Interviewer: What is the target?

Designer: Bacterial pyridoxamine 5'-phosphate oxidase, possibly just one domain. The site is mostly loops, bordered by strands and helices, and mixes hydrophobic and charged side chains.

Interviewer: The target sequence is: MPTRTGEQSMGKLSHGIKEFLAEERLAYVATSSREGVPNVVPKGSLGVLDDDHLVFADLYSQKTRRNIEENPHVSVAVVNPAAYEGYQFKGTAQIVDSGPALERAIENVASIQVDPAKVKYAVVITVEEVYDLAPGPTSGKRIA

Our starting 70-residue minibinder is: GEEARRREARRDLEFILAALLEAADSDDPITPEQEAELRQSYEARKSKFGDLFEPYDAAFNAFLEALANR

Co-folded model of the target and the binder:
């Protein structure tokens, strides 16, 4: 008789979250300096790399990149206020200039008519915690 | 349908706004190359979604000029 459910490995990004992120690519990315001085910048190219990682292209931003180089801790909010849906993703960021993550970032921006040759870097976020921002019974709670 | 088209246009407008705000995440003015890229990106999307982008022409141009002259 089965005594457990969900024996398969579960990543931080559920199917529902990935569906949401396929439709909502405007993300607000919080970073901070080594001293803790915060910076918040929207990013229009956020996407899912796999069940535990998010990725966005680093197109024009300078302060966000400098902060990540000094302090890898980031928080990302993605919301759709009209649908009363949103998530906060907490994790650590790594800047990459090659490999599958950069290729995915280029692919993400190519679908919205950005010249892929302009994408020099990608930021990969290892998702450590997910919080529900939607109004409802799990609002504000950690859900992964 | 028309609803899907409006959602696509909204996402593209959000991308353009995000790109402008990313460029503002710097102390330096944008380069002429970056200015041209942002304008081309806006115009390409406006070509696709004309009526849904046209109301933002003045705001886009003012923002781009501010980034170039900072």
């Amino acid at each position: 008789m089965p005594t457990r459910t969900g024996e398969q490995s579960m990543g931080k990004l559920s199917h529902g979250i990935k569906e949401f992120l396929a439709e909502e690519r405007l993300a607000y990315v919080a970073t901070s300096s080594r001293e803790g001085v915060p910076n918040v910048v929207p990013k229009g190219s956020l996407g899912v790399l796999d069940d535990d990682h998010l990725v966005f292209a680093d197109l024009y931003s300078q302060k966000t990149r400098r902060n990540i180089e000094e302090n890898p801790h980031v928080s990302v909010a993605v919301v759709n206020p009209a649908a009363y849906e949103g998530y906060q993703f907490k994790g650590t960021a790594q800047i990459v200039d090659s490999g599958p993550a950069l290729e995915r970032a280029i692919e993400n921006v190519a679908s919205i008519q950005v010249d892929p040759a302009k994408v020099k870097y990608a930021v990969v976020i290892t998702v450590e915690e997910v919080y529900d921002l939607a109004p409802g019974p799990t609002s504000g709670k950690r859900i992964a | 349908g028309e609803e899907a088209r409006r959602r696509e246009a909204r996402r593209d407008l959000e991308f353009i706004l995000a790109a402008l705000l990313e460029a503002a995440d710097s102390d330096d003015p944008i380069t002429p190359e970056q200015e041209a890229e942002l304008r081309q990106s806006y115009e390409a999307r406006k070509s696709k979604f004309g009526d849904l982008f046209e109301p933002y022409d003045a705001a886009f141009n003012a923002f781009l000029e501010a980034l170039a002259n900072r």

What are we comparing?

Designer: Each candidate against the running best. Structures and binding changes alike come from computation, not measurement.

Interviewer: True or false: D12L with E22N changes predicted binding very little.

Designer: True. In the binder's first helix, Leu12 settles against target Ile112, while Asn22 trades a salt bridge with target Lys43 for hydrogen bonds to Lys43 and the Pro42 backbone. Gains and losses may cancel. The start remains the running best.

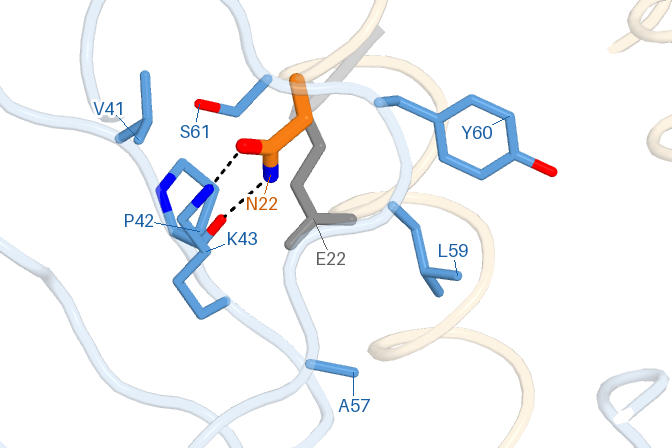
E22N near target Pro42, Lys43 and Tyr60, with old side chains gray, new ones orange and target residues blue. Dashes in these pictures mark polar contacts in a single prediction; the text follows the consensus of the predictions, so the two can differ.

Interviewer: Would D12N, F15L and A19L disrupt binding?

Designer: No, they enhance predicted binding and carry forward. Leu15 keeps only target Ile112 of phenylalanine's partners, Leu19 reaches target Val114 where alanine met Tyr60, and Asn12 grazes target Gln113. The leucines may share this hydrophobic patch better.

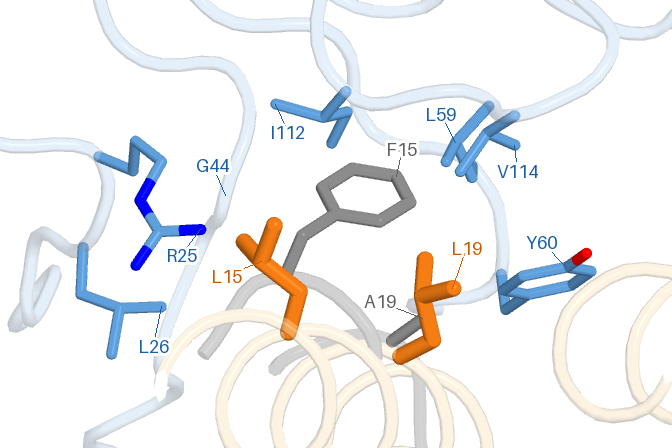
F15L and A19L near target Tyr60, Ile112 and Val114.

Interviewer: Can you tell me whether L15F with L38T improves or worsens binding?

Designer: Worsens it, in the model. Phe15 regains target Gly44 and Val114, but binder Leu19 loses Val114. In the second helix, Thr38 hardly reaches target Tyr60, which the longer leucine rested against. Either swap could be responsible.

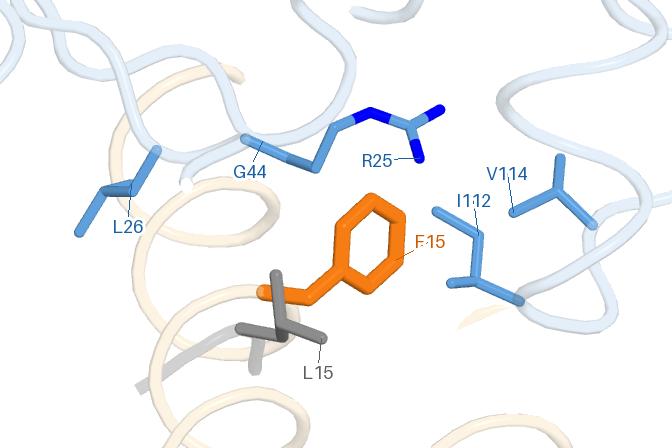
L15F near target Gly44, Ile112 and Val114.

Interviewer: Is the R11Y, L15S variant going to bind worse?

Designer: No, about equally by prediction, so neither swap stays. Arg11 had no steady partner, whereas Tyr11 hydrogen-bonds to target Arg25 and touches Ile112. Ser15 still meets Ile112, and the tyrosine perhaps compensates for its smaller surface.

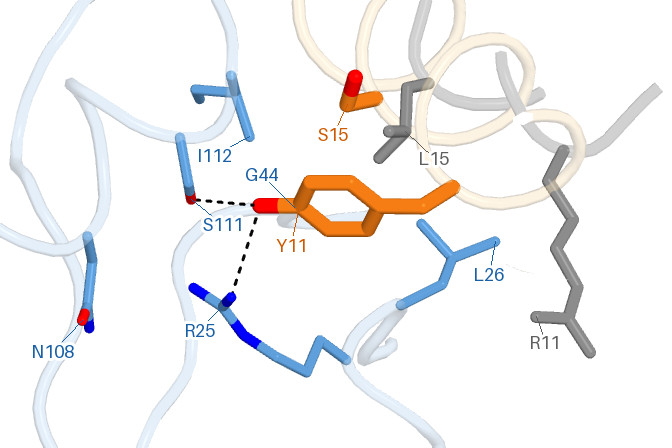
R11Y and L15S near target Arg25 and Ile112.

Interviewer: True or false: A23L, D25M, E33R and E37R change predicted binding very little.

Designer: False; it deteriorates sharply, and the model cannot place the binder confidently. Previously, Ala23 touched target Tyr60, loop residue Asp25 hydrogen-bonded to target Asn39, Ser61 and Thr64, and both glutamates met target Lys118. Methionine cannot reproduce those hydrogen bonds and arginines would repel lysine, but the blame cannot be divided.

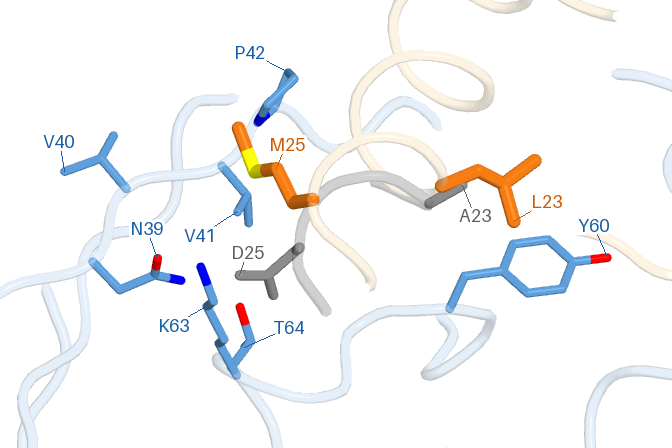
D25M and A23L with target Asn39, Tyr60, Lys63 and Thr64.

Interviewer: Would A23V, S26T and D28S disrupt binding?

Designer: Yes, predicted binding suffers. Val23 still touches target Tyr60, Thr26 keeps the hydrogen bond to target Gln62, and Ser28 loses only a faint touch there. The contacts don't explain the drop.

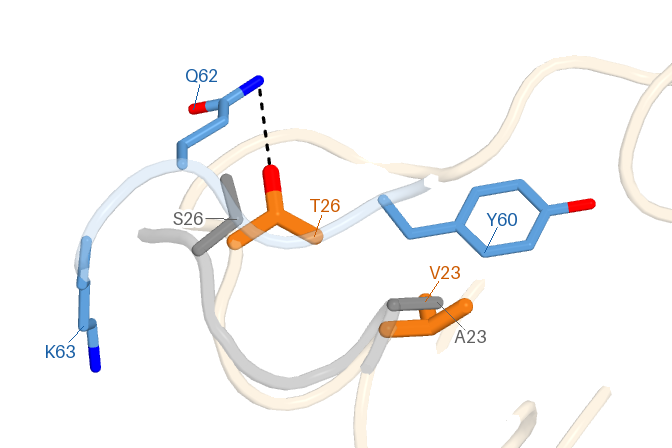
S26T and A23V near target Tyr60 and Gln62.

Interviewer: Do L15F, L19A and E22A improve or worsen binding?

Designer: Worsen it, as modelled, leaving the binding position uncertain. The leucines covered target Ile112 and Val114, and Glu22 engaged target Lys43 and the Leu59 and Tyr60 backbone. Giving up hydrophobic and polar contacts together may be too much.

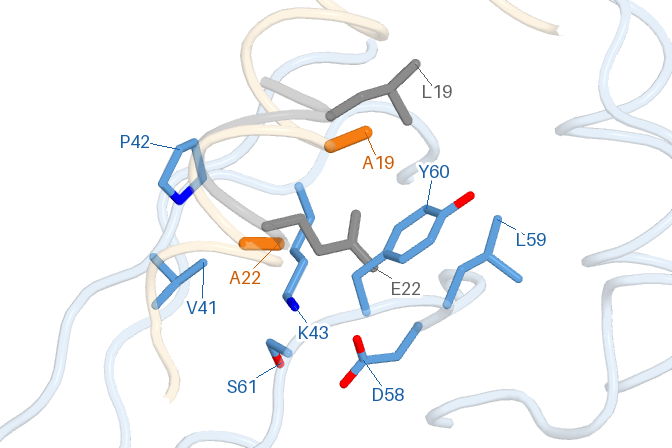
E22A and L19A with target Lys43, Leu59 and Tyr60.

Interviewer: Is the S41I, R45Q variant going to bind worse?

Designer: No, better by prediction, making it the running best. In the second helix, Ile41 lies against target Ile112 and Val114, where serine made only glancing contact. Gln45 replaces arginine's hydrogen bond to the target's Ile112 backbone with bonds to Gln113 and the Ser111 backbone. Fuller coverage of this loop plausibly helps.

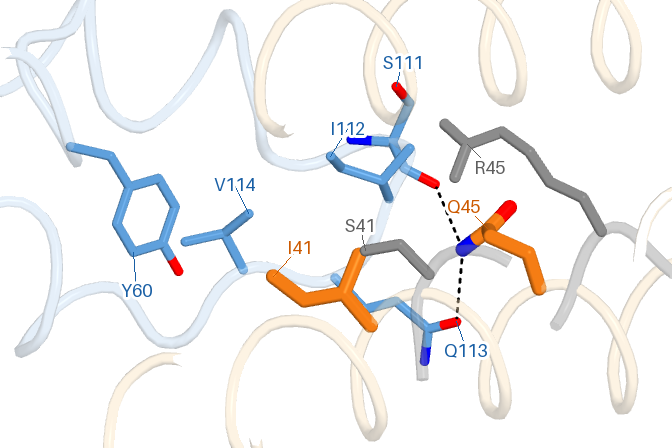
R45Q and S41I near target Ser111, Ile112, Gln113 and Val114.

Interviewer: True or false: E14Q, A18S, L21Y and E22G change predicted binding very little.

Designer: False; it improves, and all four stay. Along the first helix, Gln14 gains target Leu26, Ser18 hydrogen-bonds to the target's Gly44 backbone, and Tyr21 takes over contact with target Pro42. Gly22 gives up the Lys43 salt bridge but also removes a negative charge beside target Asp58, so that bridge seems dispensable here.

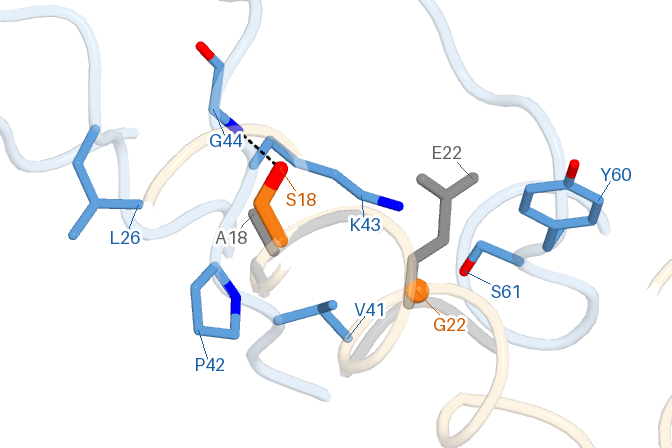
E22G and A18S near target Lys43, Gly44 and Tyr60.

Interviewer: Would Q14N, D25Y and L38H disrupt binding?

Designer: Yes, severely in the prediction. Asn14 keeps target Leu26, and His38 adds a hydrogen bond to target Tyr60. But Tyr25 retains only target Val41, losing all of aspartate's hydrogen bonds. That is the likeliest cause, as a bulky ring seems ill-suited to this polar niche.

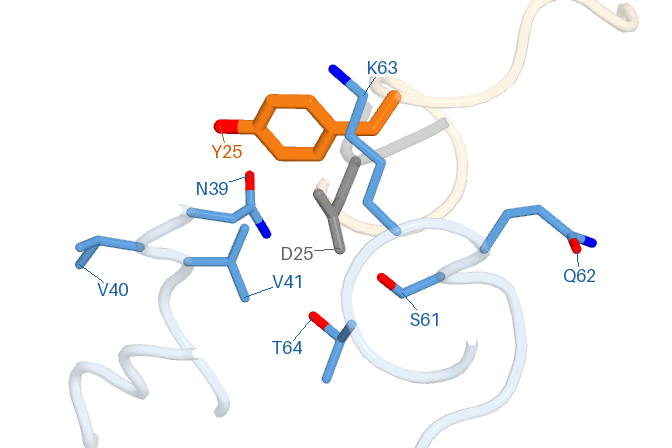
D25Y near target Asn39, Val41, Ser61 and Thr64.

Interviewer: Can you tell me whether R11K, S26T and Q45L improve or worsen binding?

Designer: They greatly worsen predicted binding. Lys11 keeps a salt bridge to target Glu23 but loses arginine's backbone hydrogen bond, and Thr26 holds target Gln62 as serine did. Leu45 touches target Ile112 but cannot hydrogen-bond to the Ser111 backbone. The lost bonds may contribute, though they hardly explain so large a fall.

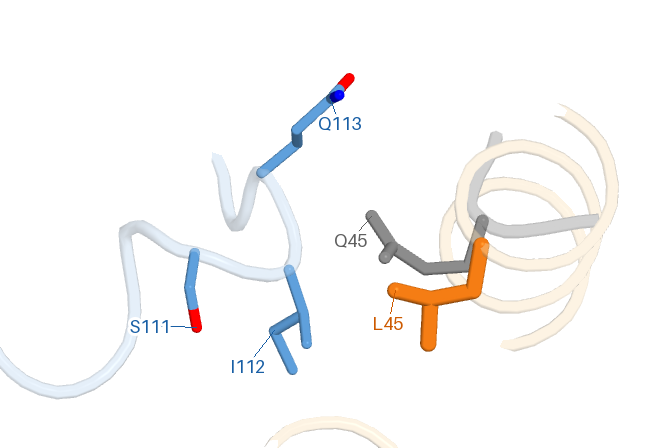
Q45L near target Ser111, Ile112 and Gln113.

Interviewer: Is the E33Q, E37R variant going to bind worse?

Designer: Yes, worse in the model. Position 33 has no steady partner either way. Glu37 hydrogen-bonded to target Tyr60 and paired with Lys118, whereas Arg37 loses both bonds and brings positive charge beside that lysine. The reversal is the probable cause.

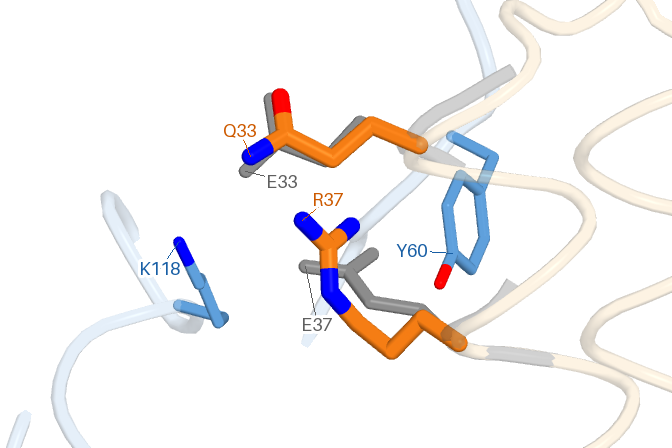
E37R and E33Q near target Tyr60 and Lys118.

Interviewer: True or false: D28S, E33Y and E37I change predicted binding very little.

Designer: False; it deteriorates steeply. Ser28 only brushes target Gln62, as aspartate did, and Tyr33 gains a hydrogen bond to target Lys118. Ile37, however, abandons Lys118 and scarcely reaches target Tyr60, again suggesting that glutamate's two bonds matter.

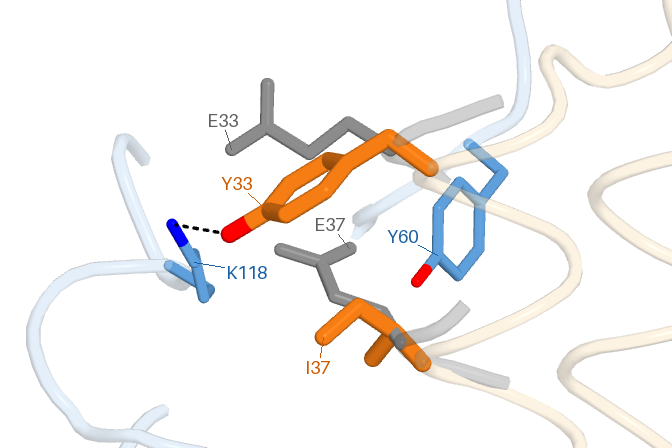
E37I and E33Y near target Tyr60 and Lys118.

Interviewer: Would I16V, G22D and Y56H disrupt binding?

Designer: No, they enhance modelled binding and join the running best. Val16 keeps target Ile112, and position 56, in the third helix, makes no steady contact. Where glycine hardly touched, Asp22 pairs with target Lys43 and hydrogen-bonds to the Leu59 and Ser61 backbone, which probably outweighs repulsion from target Asp58.

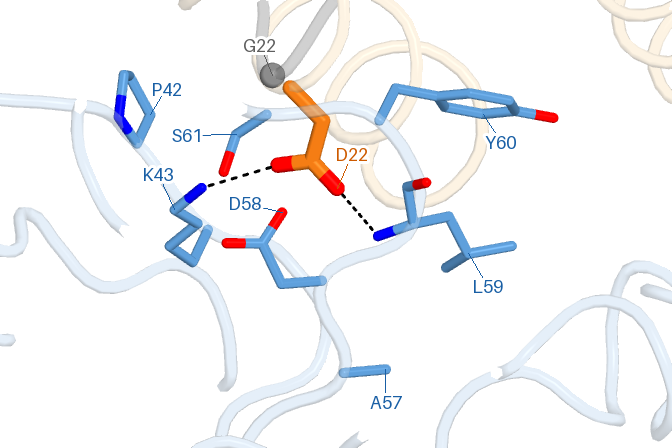
G22D near target Lys43, Asp58, Leu59 and Ser61.

Interviewer: Do L19D, Y21F and D25N improve or worsen binding?

Designer: They worsen it greatly, by prediction. Phe21 keeps target Pro42, and Asn25 preserves most of aspartate's hydrogen bonds, though not its charge. Asp19 loses target Ile112 and puts a charge beside hydrophobic surface, while binder Asp22 loses its backbone bonds. Either change in charge could be costly.

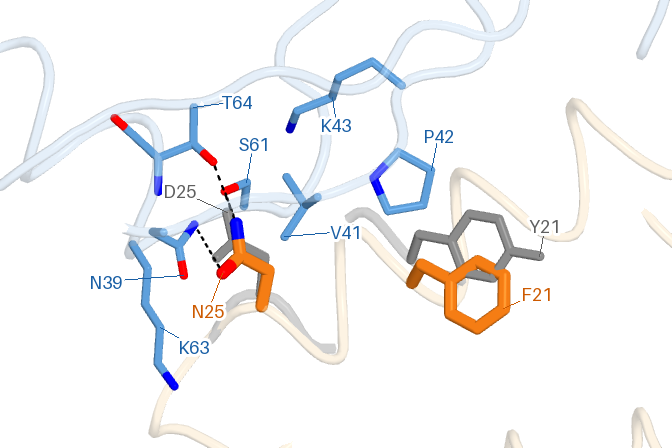
D25N and Y21F near target Asn39, Pro42, Lys63 and Thr64.

Interviewer: Is the D22S, S26P, L38V variant going to bind worse?

Designer: Yes, far worse as computed. Val38 still meets target Tyr60, but Ser22 trades the salt bridge and Leu59 and Ser61 bonds for hydrogen bonds to target Pro42 and Lys43. Pro26 loses target Gln62, and neighboring Asp25 loses target Asn39 and Val41. Since glycine was tolerated at 22, proline distorting the binder's loop is a reasonable suspicion.

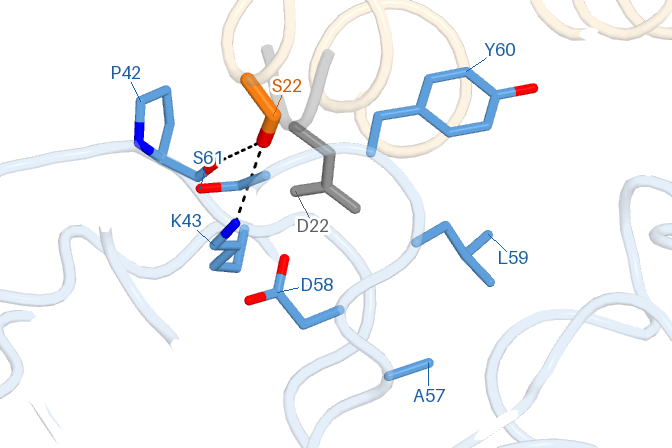
D22S near target Pro42, Lys43, Leu59 and Ser61.

Interviewer: Which design is best overall?

Designer: The one completed by I16V, G22D and Y56H, with a confidently modelled interface and far better predicted binding than the start.

Its sequence is: GEEARRREARRNLQLVLSLLYDAADSDDPITPEQEAELRQIYEAQKSKFGDLFEPHDAAFNAFLEALANR

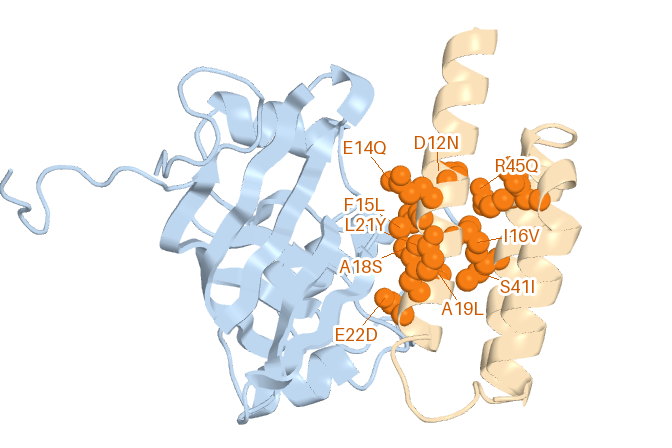
The final complex, with the target pale blue, the binder pale orange and side chains that differ from the start as orange spheres.

Interviewer: What does this target want from a binder?

Designer: The predictions favor a compact polar loop, with binder Asp25 bonded to target Asn39 and Thr64, and Ser26 to Gln62. They favor an acid at 37, facing target Tyr60 and Lys118, and aspartate at 22 by target Lys43, though that position is more forgiving.

They also favor aliphatic side chains at 15, 16, 19 and 41 around target Ile112, and leucine at 38 against target Tyr60. Binder Arg11, Ser18 and Gln45 supply polar groups at the edges.

Avoid replacing Asp25, Ser26 or Glu37, adding positive charge near target Lys118, or putting an acid at 19 or phenylalanine at 15. Every candidate combines swaps, so each individual preference remains an inference.